Target, a zinc finger CHC2-type domain-containing protein from Streptosporangium minutum: MLRRRPHDRTRPAQERLTHEGITVINTFSDREIFLIQRASPIDGIVSDYVPLHRTDDGHLAGPCPFQPKDSTHEIKVLPQRGLWICFGCVDGGDVIGFIRKRHNLTYVQAAERLLRELDDVR

Starting nanobody, numbered sequentially along its chain: EVQLQASGGGLVQAGGSLRLSCAASRSISSFLLMGWYRQAPGKQRELVASITVWGFTYYPDSVKGRFAISRDNAENTVYLQMNSLKPEDTAVYYCNTVDFSSEDFWGQGTQVTVSS

The predicted pose of the binder on its target:
């Protein structure tokens, strides 16, 4: 199974979709990724996993969801930038990156998961 | 794929200084976070400095005031200036980057040895 990263332009060409029982490699276009990101606000997504409170700088903060519950690490969420950061973990990313790390998924799997969650919301 | 090349290690006497370099194979403005870790024999790897794409820095108390992380976008390089070195700073130092998809990349280590 080939893996790809939509923003990595140095990778070789991927296998094409073929019909009737051949291995299918699912990808998203850059436009599809952008739309998923826009429809999946980072603050809303992270708040499903940990409680968030407003900070003096206009950002949000809460317990880091990637550490044991007795950890002092905090996650900071920057809704205007669509990003999260944990300074203690030296980790961060966009909403797809958050879902990747939270569920130990590939980039494509995380994007697919977010897309399914959009379909479930009426 | 990202390659990171760490360099600048060596032997130095206590109280001395070293500057480590981490050259990246692509623009460092494409990374959200960049950092330096160290690992001494028999110990866990520990963070010593990090910097965001916007220049916000973090240091643990063990190095705060002695170490400074910086970035040079034109050279695609992240630096660690280490001052007032102590024997307990002896370790292999590794640079690391995290992109906007939360994927991390690691360089090869560079040895720093501080003699008393």
């Amino acid at each position: 199974m080939l893996r790809r990263r939509p923003h990595d332009r140095t990778r070789p060409a991927q296998e094409r979709l073929t019909h009737e029982g051949i291995t299918v490699i699912n990808t998203f276009s850059d436009r599809e990724i952008f739309l998923i990101q826009r429809a999946s606000p980072i603050d809303g997504i992270v708040s499903d996993y940990v409680p968030l409170h407003r900070t003096d700088d206009g950002h949000l903060a809460g317990p880091c969801p990637f550490q044991p519950k007795d950890s002092t690490h905090e996650i900071k969420v920057l809704p205007q930038r669509g990003l999260w950061i944990c300074f203690g973990c030296v980790d961060g990313g966009d909403v797809i990156g958050f879902i990747r790390k939270r569920h130990n998924l590939t980039y494509v799997q995380a994007a697919e998961r977010l897309l399914r969650e959009l379909d479930d919301v009426r | 794929e990202v390659q990171l090349q760490a360099s600048g290690g060596g032997l130095v006497q206590a109280g001395g200084s070293l500057r480590l370099s981490c050259a990246a194979s692509r623009s460092i403005s494409s990374f959200l976070l960049m950092g330096w870790y160290r690992q001494a024999p028999g110990k866990q790897r520990e963070l010593v400095a990090s910097i965001t794409v916007w220049g916000f820095t973090y240091y643990p108390d063990s190095v705060k005031g002695r170490f400074a992380i910086s970035r040079d976008n034109a050279e695609n390089t992240v630096y660690l200036q280490m001052n007032s070195l102590k024997p307990e700073d002896t370790a292999v130092y590794y640079c690391n980057t995290v992109d906007f998809s939360s994927e991390d990349f690691w360089g090869q280590g560079t040895q720093v040895t501080v003699s008393s």

All structures and effects on binding described here are computed, not measured.

## Step 1: CDR1 and CDR2

Q: The starting nanobody, our first reference, has no reliable pose and thus no assignable contacts. What happens with tyrosine in place of its Leu32 and methionine in place of Ser50?

A: The predicted effect is negative. Placement remains uncertain with these larger side chains, so no contact explains the result.

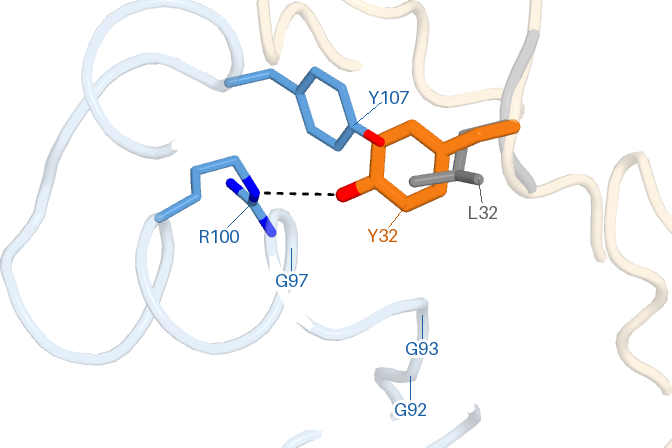
Tyrosine replacing binder Leu32 near target Gly92, Gly93 and Arg100, with the old binder overlaid on the new pose; the old side chain is gray, the new one orange and target residues blue. Only one of the repeated predictions is pictured each time, with dashes for its possible hydrogen bonds; the description keeps to bonds found in a majority of the models.

## Step 2: Neighbors in CDR1

Q: How does the nanobody fare with isoleucine in place of Leu32, tyrosine in place of Leu33 and, in CDR2, arginine in place of Ser50?

A: It is inferior by the score. Branching, an aromatic ring and a positive charge together still yield no trustworthy pose.

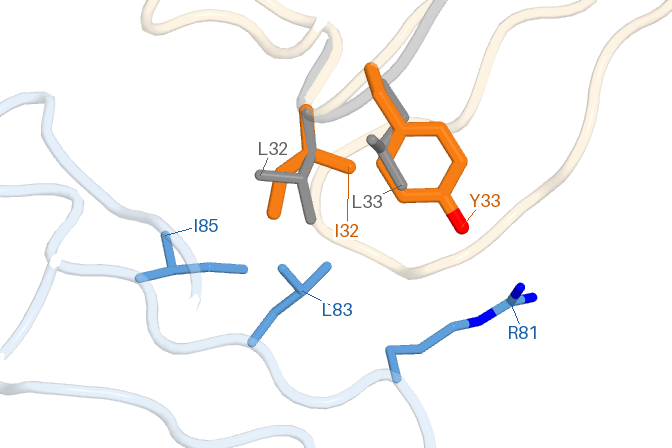
Binder Ile32 and Tyr33 with target Arg81, Leu83 and Ile85, the old binder overlaid on the new pose.

## Step 3: Position 52

Q: What does phenylalanine do in place of the small, polar Thr52 in the binder's CDR2?

A: Predicted affinity decreases. The ring adds hydrophobic surface, but the nanobody finds no definite position on the target.

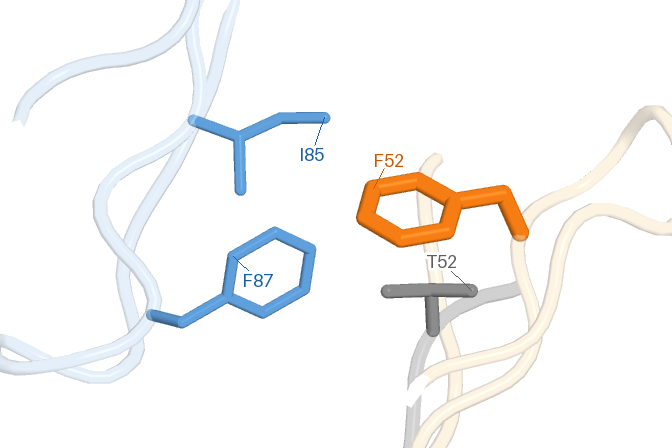
Phenylalanine replacing binder Thr52, with target Ile85 and Phe87.

## Step 4: Position 100

Q: In the binder's CDR3, what is the effect of tryptophan in place of Phe100?

A: The larger ring is predicted to destabilize the complex. With neither version reliably docked, the cause is unclear.

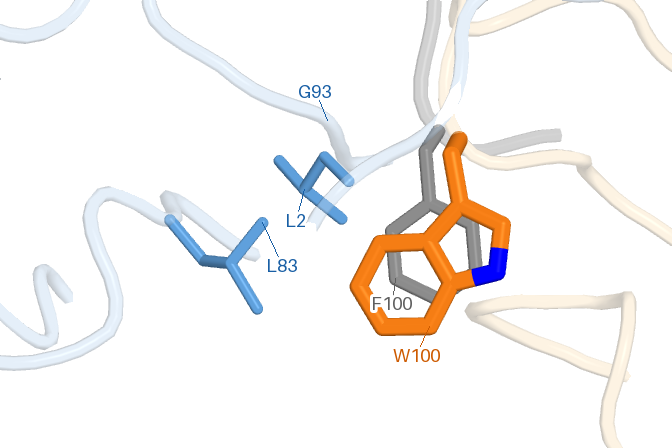
Tryptophan replacing binder Phe100, with target Leu2, Leu83 and Gly93.

## Step 5: Aspartates in CDR3

Q: What follows from aspartate in place of both Ser102 and Glu103 on the binder?

A: The predicted effect is negative. One acid is added and another shortened, yet the binding mode remains unresolved.

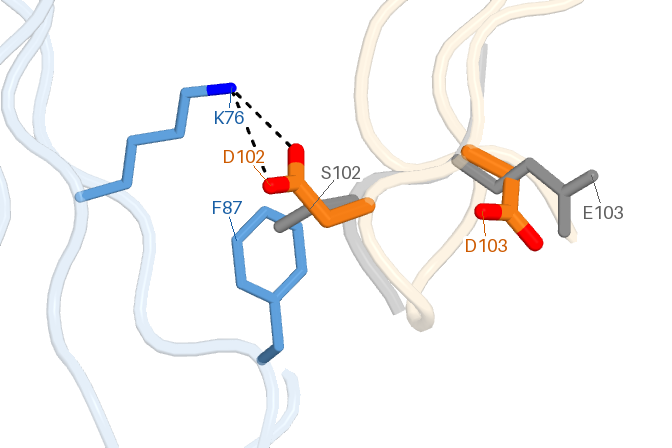
Binder Asp102 and Asp103 with target Lys76 and Phe87, the old binder overlaid on the new pose.

## Step 6: Aromatics in CDR3

Q: How does the binder respond to tyrosine in place of Asp99 and phenylalanine in place of Ser102?

A: Predicted affinity decreases. Trading two small polar groups for rings produces no dependable contacts to interpret.

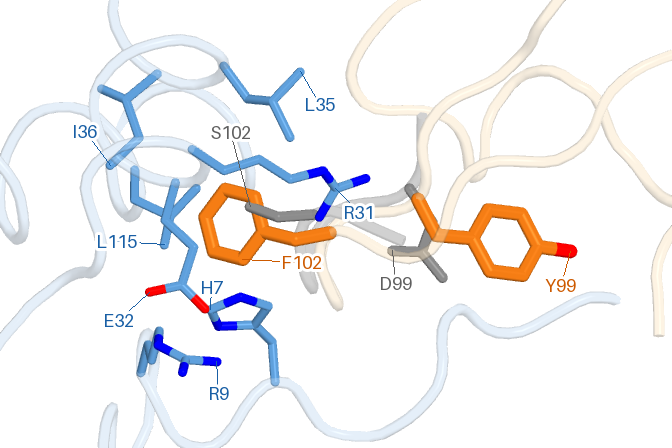
Binder Tyr99 and Phe102 with target Arg31, Leu35 and Ile36, the old binder overlaid on the new pose.

## Step 7: Three serines

Q: What if the binder carries leucine in place of Ser50, tyrosine in place of Ser101 and methionine in place of Ser102?

A: By the score, this bulkier variant is inferior. It too lacks a settled pose, and the starting sequence remains the reference.

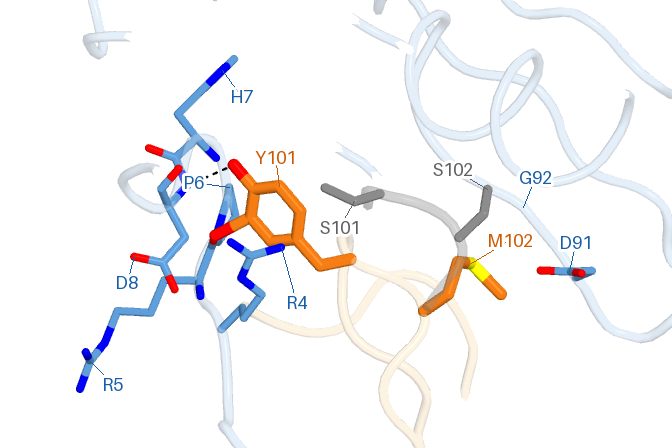
Binder Tyr101 and Met102 with target His7, Asp91 and Gly92.

## Step 8: CDR2 and CDR3

Q: None of the three has a known partner, so what comes of glutamate in place of binder Trp54, glycine in place of Ser101 and serine in place of Asp104?

A: The predicted effect is positive, and this variant becomes the reference. A credible pose appears: Glu54 lies against target Arg81 and forms a salt bridge with it, while the Gly101 backbone hydrogen-bonds to target Arg100. Ser104 has no lasting contact. Charge pairing and a more adaptable loop may both help, but their shares cannot be separated.

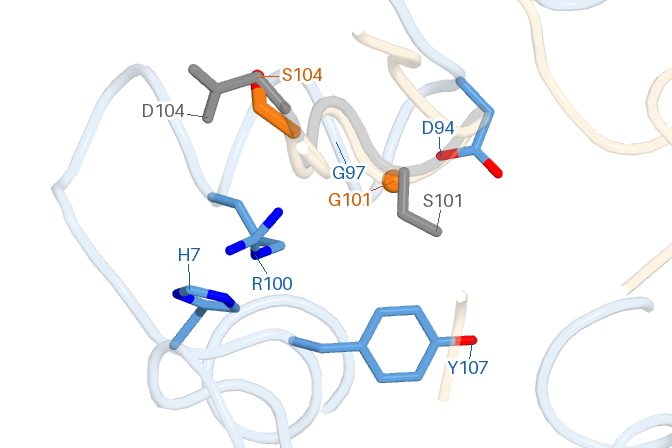
Binder Gly101 and Ser104 with target Asp94, Gly97, Arg100 and Tyr107.

## Step 9: Positions 52 and 56

Q: Binder Thr52 rests on target Phe87, while Phe56 has no stable partner. What happens with phenylalanine in place of Thr52 and isoleucine in place of Phe56?

A: The modelled interface improves, and both mutations enter the reference. The pose shifts, with Phe52 against target Ile85, Phe87 and Val90, and Ile56 against Phe87. Binder Leu33 also reaches Val90. Fuller coverage of this hydrophobic patch is the likely reason. Phe52 alone was unfavorable in step 3, so its value may depend on an established pose or on Ile56.

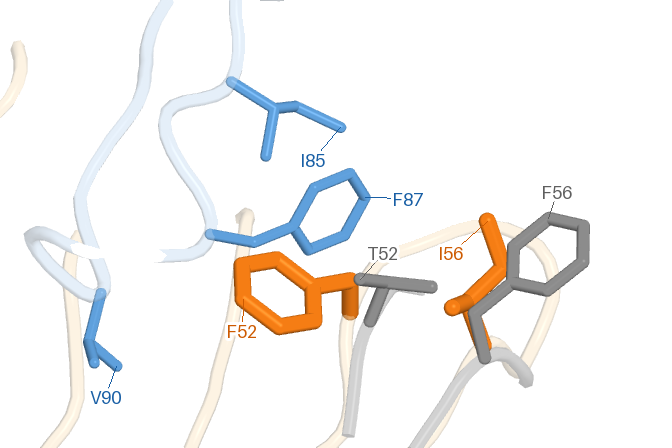
Binder Phe52 and Ile56 with target Ile85, Phe87 and Val90.

## Step 10: Position 102

Q: Binder Ser102 hydrogen-bonds to target Asp91, sits against Gly97 and bonds through its backbone to Arg100. What does valine in place of Ser102 do?

A: Predicted affinity decreases sharply, and the pose is no longer reliable. Valine has no hydroxyl to offer Asp91, and its branched side chain may crowd the helix at Gly97. This single mutation suggests that the site needs a small hydrogen-bond donor.

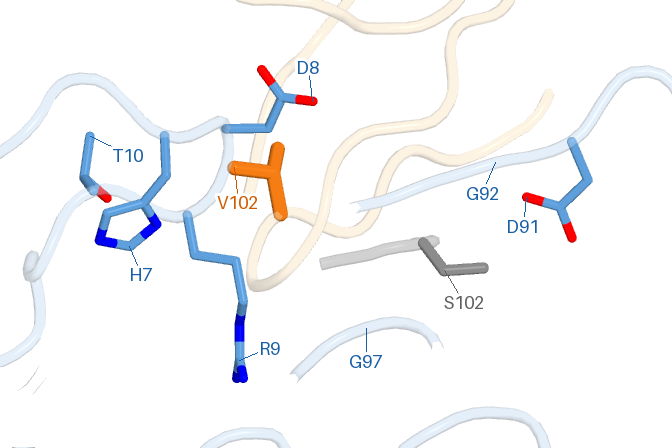
Valine replacing binder Ser102 near target Asp91, Gly92 and Gly97, the variant overlaid on the earlier pose.

## Step 11: Positions 99 and 101

Q: Binder Asp99 grazes target Gly92 and Gly93, and Gly101 now only brushes target Gly97, Arg100 and Tyr107. What about tyrosine in place of Asp99 with isoleucine in place of Gly101?

A: The pair is predicted to destabilize the complex greatly. Ile101 meets Tyr107 and makes a backbone hydrogen bond to Arg100, while Tyr99 merely skims Gly92. The pose moves, bringing binder Tyr37 onto target Val90 but taking Ser102 off Gly97. The added bulk probably unseats CDR3, outweighing the new contacts.

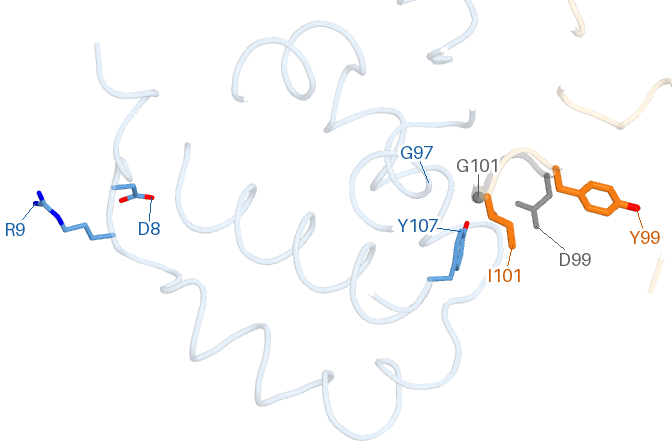
Binder Tyr99 and Ile101 with target Arg9, Gly97 and Tyr107.

## Step 12: Position 101

Q: With the same light contacts at stake, what is the effect of glutamine in place of binder Gly101 alone?

A: The modelled interface deteriorates. Gln101 leans on target Tyr107, and again the pose shifts. Since a polar side chain is also unfavorable, glycine's small size or backbone freedom may be what suits this spot.

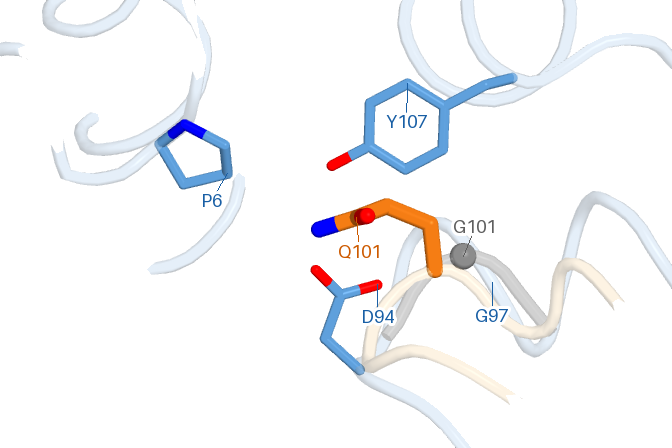
Glutamine replacing binder Gly101, with target Asp94, Gly97 and Tyr107.

## Step 13: Positions 30 and 103

Q: Binder Ser30 in CDR1 makes no persistent contact, and Glu103 forms a salt bridge with target Arg100. What results from asparagine in place of Ser30 and aspartate in place of Glu103?

A: The predicted effect is negative. Asn30 finds no partner and Asp103 keeps the salt bridge, but binder Ser102 loses its hydrogen bond to target Asp91. Perhaps the shorter acid tugs the loop to reach the arginine, although Asn30 cannot be ruled out.

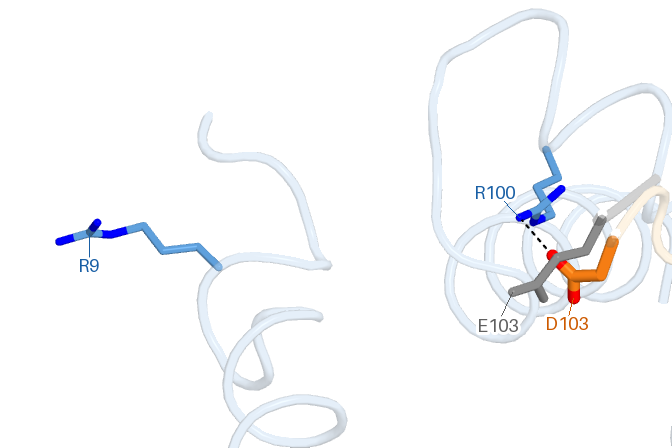
Aspartate replacing binder Glu103, with target Arg9 and Arg100.

## Step 14: Positions 32 and 101

Q: Binder Leu32 lies against target Leu83 and Gly92, and Gly101 lightly touches the target's Gly97, Arg100 and Tyr107. How do phenylalanine in place of Leu32 and aspartate in place of Gly101 fare?

A: They are far inferior by the score, and no convincing pose survives. The ring may be too large against the target's strands, or aspartate may disturb CDR3, as other replacements of Gly101 appear to do.

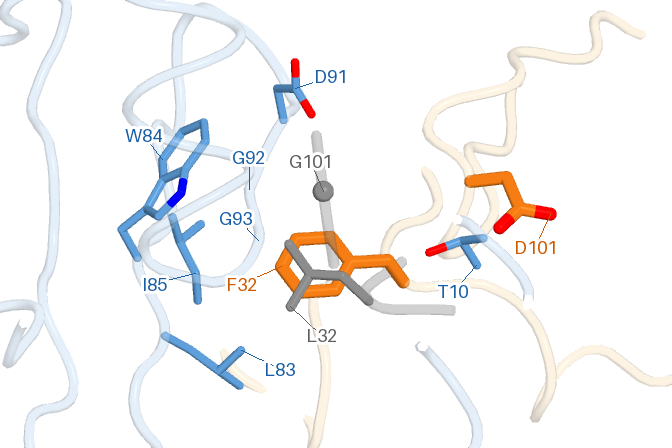
Binder Phe32 and Asp101 with target Leu83, Asp91, Gly92 and Gly93.

## Step 15: A hydroxyl at position 52

Q: Binder Phe52 covers target Ile85, Phe87 and Val90. What changes with tyrosine in place of Phe52?

A: Predicted affinity increases, and Tyr52 joins the reference. The ring stays on Ile85 and Phe87 but no longer packs against Val90. Its hydroxyl might suit a partly exposed edge of the patch, though the contacts do not explain the gain.

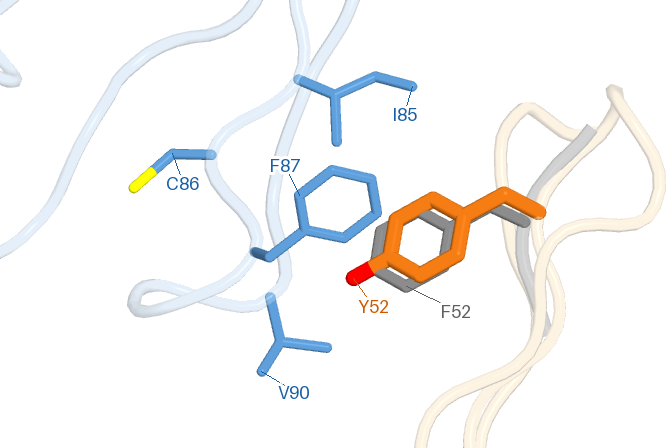
Tyrosine replacing binder Phe52, with target Ile85, Phe87 and Val90.

## Step 16: Positions 52 and 58

Q: Binder Tyr52 contacts target Ile85 and Phe87, whereas Tyr58 has no regular partner. What happens with phenylalanine in place of Tyr52 and aspartate in place of Tyr58?

A: The combination is predicted to destabilize the complex. Phe52 touches the same two residues, and Asp58 just grazes Phe87. Losing the hydroxyl is a plausible cause, given step 15, but the aspartate may contribute.

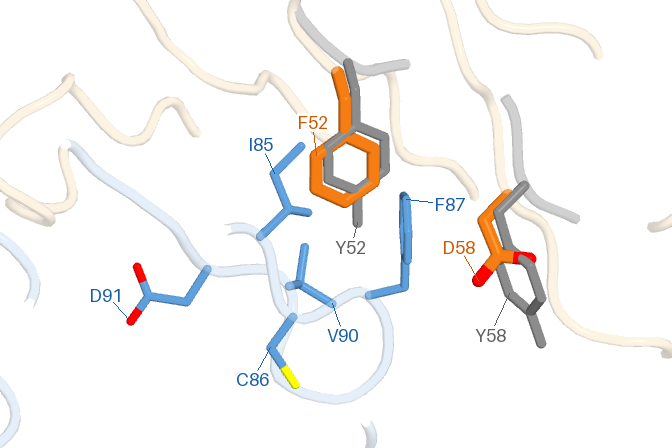
Binder Phe52 and Asp58 with target Ile85, Phe87 and Val90.

## Step 17: Relocating a ring

Q: Binder Tyr52 and Ile56 share target Phe87, with Tyr52 also on Ile85. What comes of serine in place of Tyr52 and tyrosine in place of Ile56?

A: The modelled interface deteriorates markedly. Both new residues touch Phe87, as does binder Tyr58, and binder Tyr37 reaches target Val90. Serine, however, falls short of Ile85. A hydroxyl without the ring seems insufficient at position 52, and extra contacts elsewhere do not compensate.

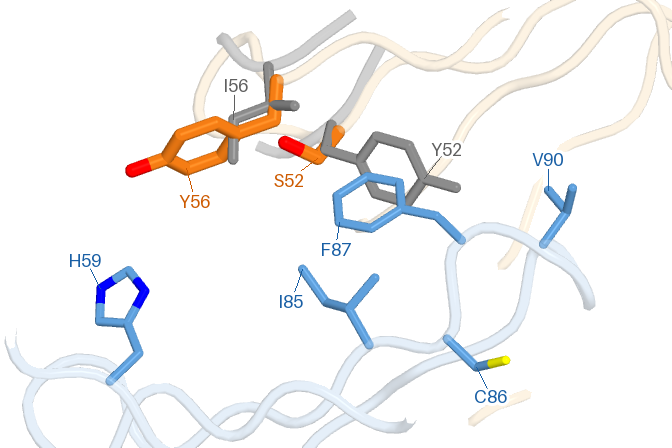
Binder Ser52 and Tyr56 with target Ile85, Phe87 and Val90.

## Step 18: Three aliphatic residues

Q: Binder Leu33 rests on target Val90 and Asp91, Val53 skims Arg81 and Leu83, and Ile56 meets Phe87. What about tyrosine in place of Leu33, isoleucine in place of Val53 and valine in place of Ile56?

A: The predicted effect is strongly negative, and the pose becomes uncertain. Tyr33 may overfill the space beside the target strand, but a larger Ile53 or a shorter Val56 could also be responsible.

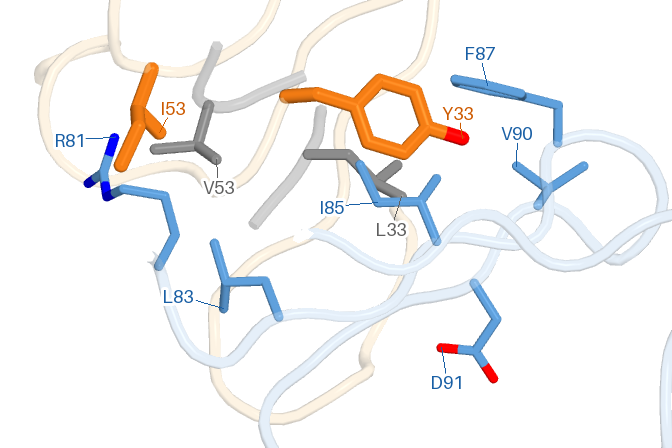
Binder Tyr33 and Ile53 with target Arg81, Leu83, Val90 and Asp91.

## Step 19: Positions 33 and 58

Q: Binder Leu33 sits on target Val90 and Asp91, and Tyr58 has no consistent contact. How does the nanobody fare with isoleucine in place of Leu33 and aspartate in place of Tyr58?

A: It is superior by the score, and both mutations are kept. Ile33 retains the same partners, while Asp58 stays clear of the target. Isoleucine's different branching may fit the strand better, but the contacts show no clear cause and neither mutation is tested alone.

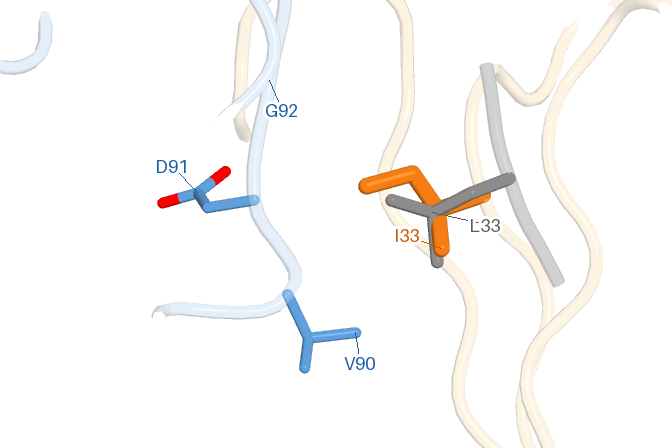
Isoleucine replacing binder Leu33, with target Val90, Asp91 and Gly92.

## The resulting design

The best design overall is the one from step 19: EVQLQASGGGLVQAGGSLRLSCAASRSISSFLIMGWYRQAPGKQRELVASIYVEGITDYPDSVKGRFAISRDNAENTVYLQMNSLKPEDTAVYYCNTVDFGSESFWGQGTQVTVSS

It differs from the start by Ile33, Tyr52, Glu54, Ile56, Asp58, Gly101 and Ser104. It is far superior by the score and has a confidently modelled interface.

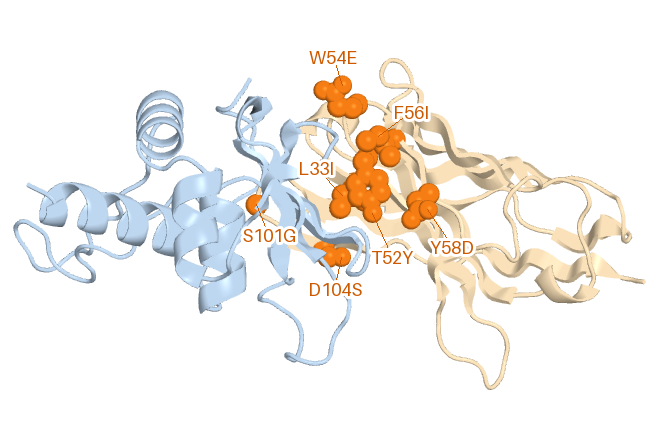
The whole final complex, with the target pale blue, the binder pale orange and side chains that differ from the start as orange spheres.

## What this target wants

The predictions favor hydrophobic cover for the target's strands and the Phe87 loop. Binder position 52 does best with an aromatic ring, preferably tyrosine, on Ile85 and Phe87, with Ile56 also on Phe87. Medium aliphatic side chains suit CDR1, where Leu32 lies over target Gly92 and Gly93, and Ile33 over Val90 and Asp91. Binder Phe100 covers target Leu83 and makes a backbone-to-backbone hydrogen bond with Asp94.

Beside the target's helix, the predictions favor small residues: glycine at binder position 101 and serine at 102. That serine hydrogen-bonds to Asp91 and the Gly92 backbone, nestles against Gly97 and bonds through its own backbone to target Arg100. Glutamate at binder positions 54 and 103 can pair with target Arg81 and Arg100, respectively, although neither salt bridge is among the final model's main contacts.

The models argue against adding a side chain at binder position 101, putting a hydrophobic one at 102 or removing the ring at 52. Aromatics at 32, 33 and 99 also merit caution, though they appear only alongside other mutations. Extra contacts are not expected to help if they come at the cost of the close fit of CDR3.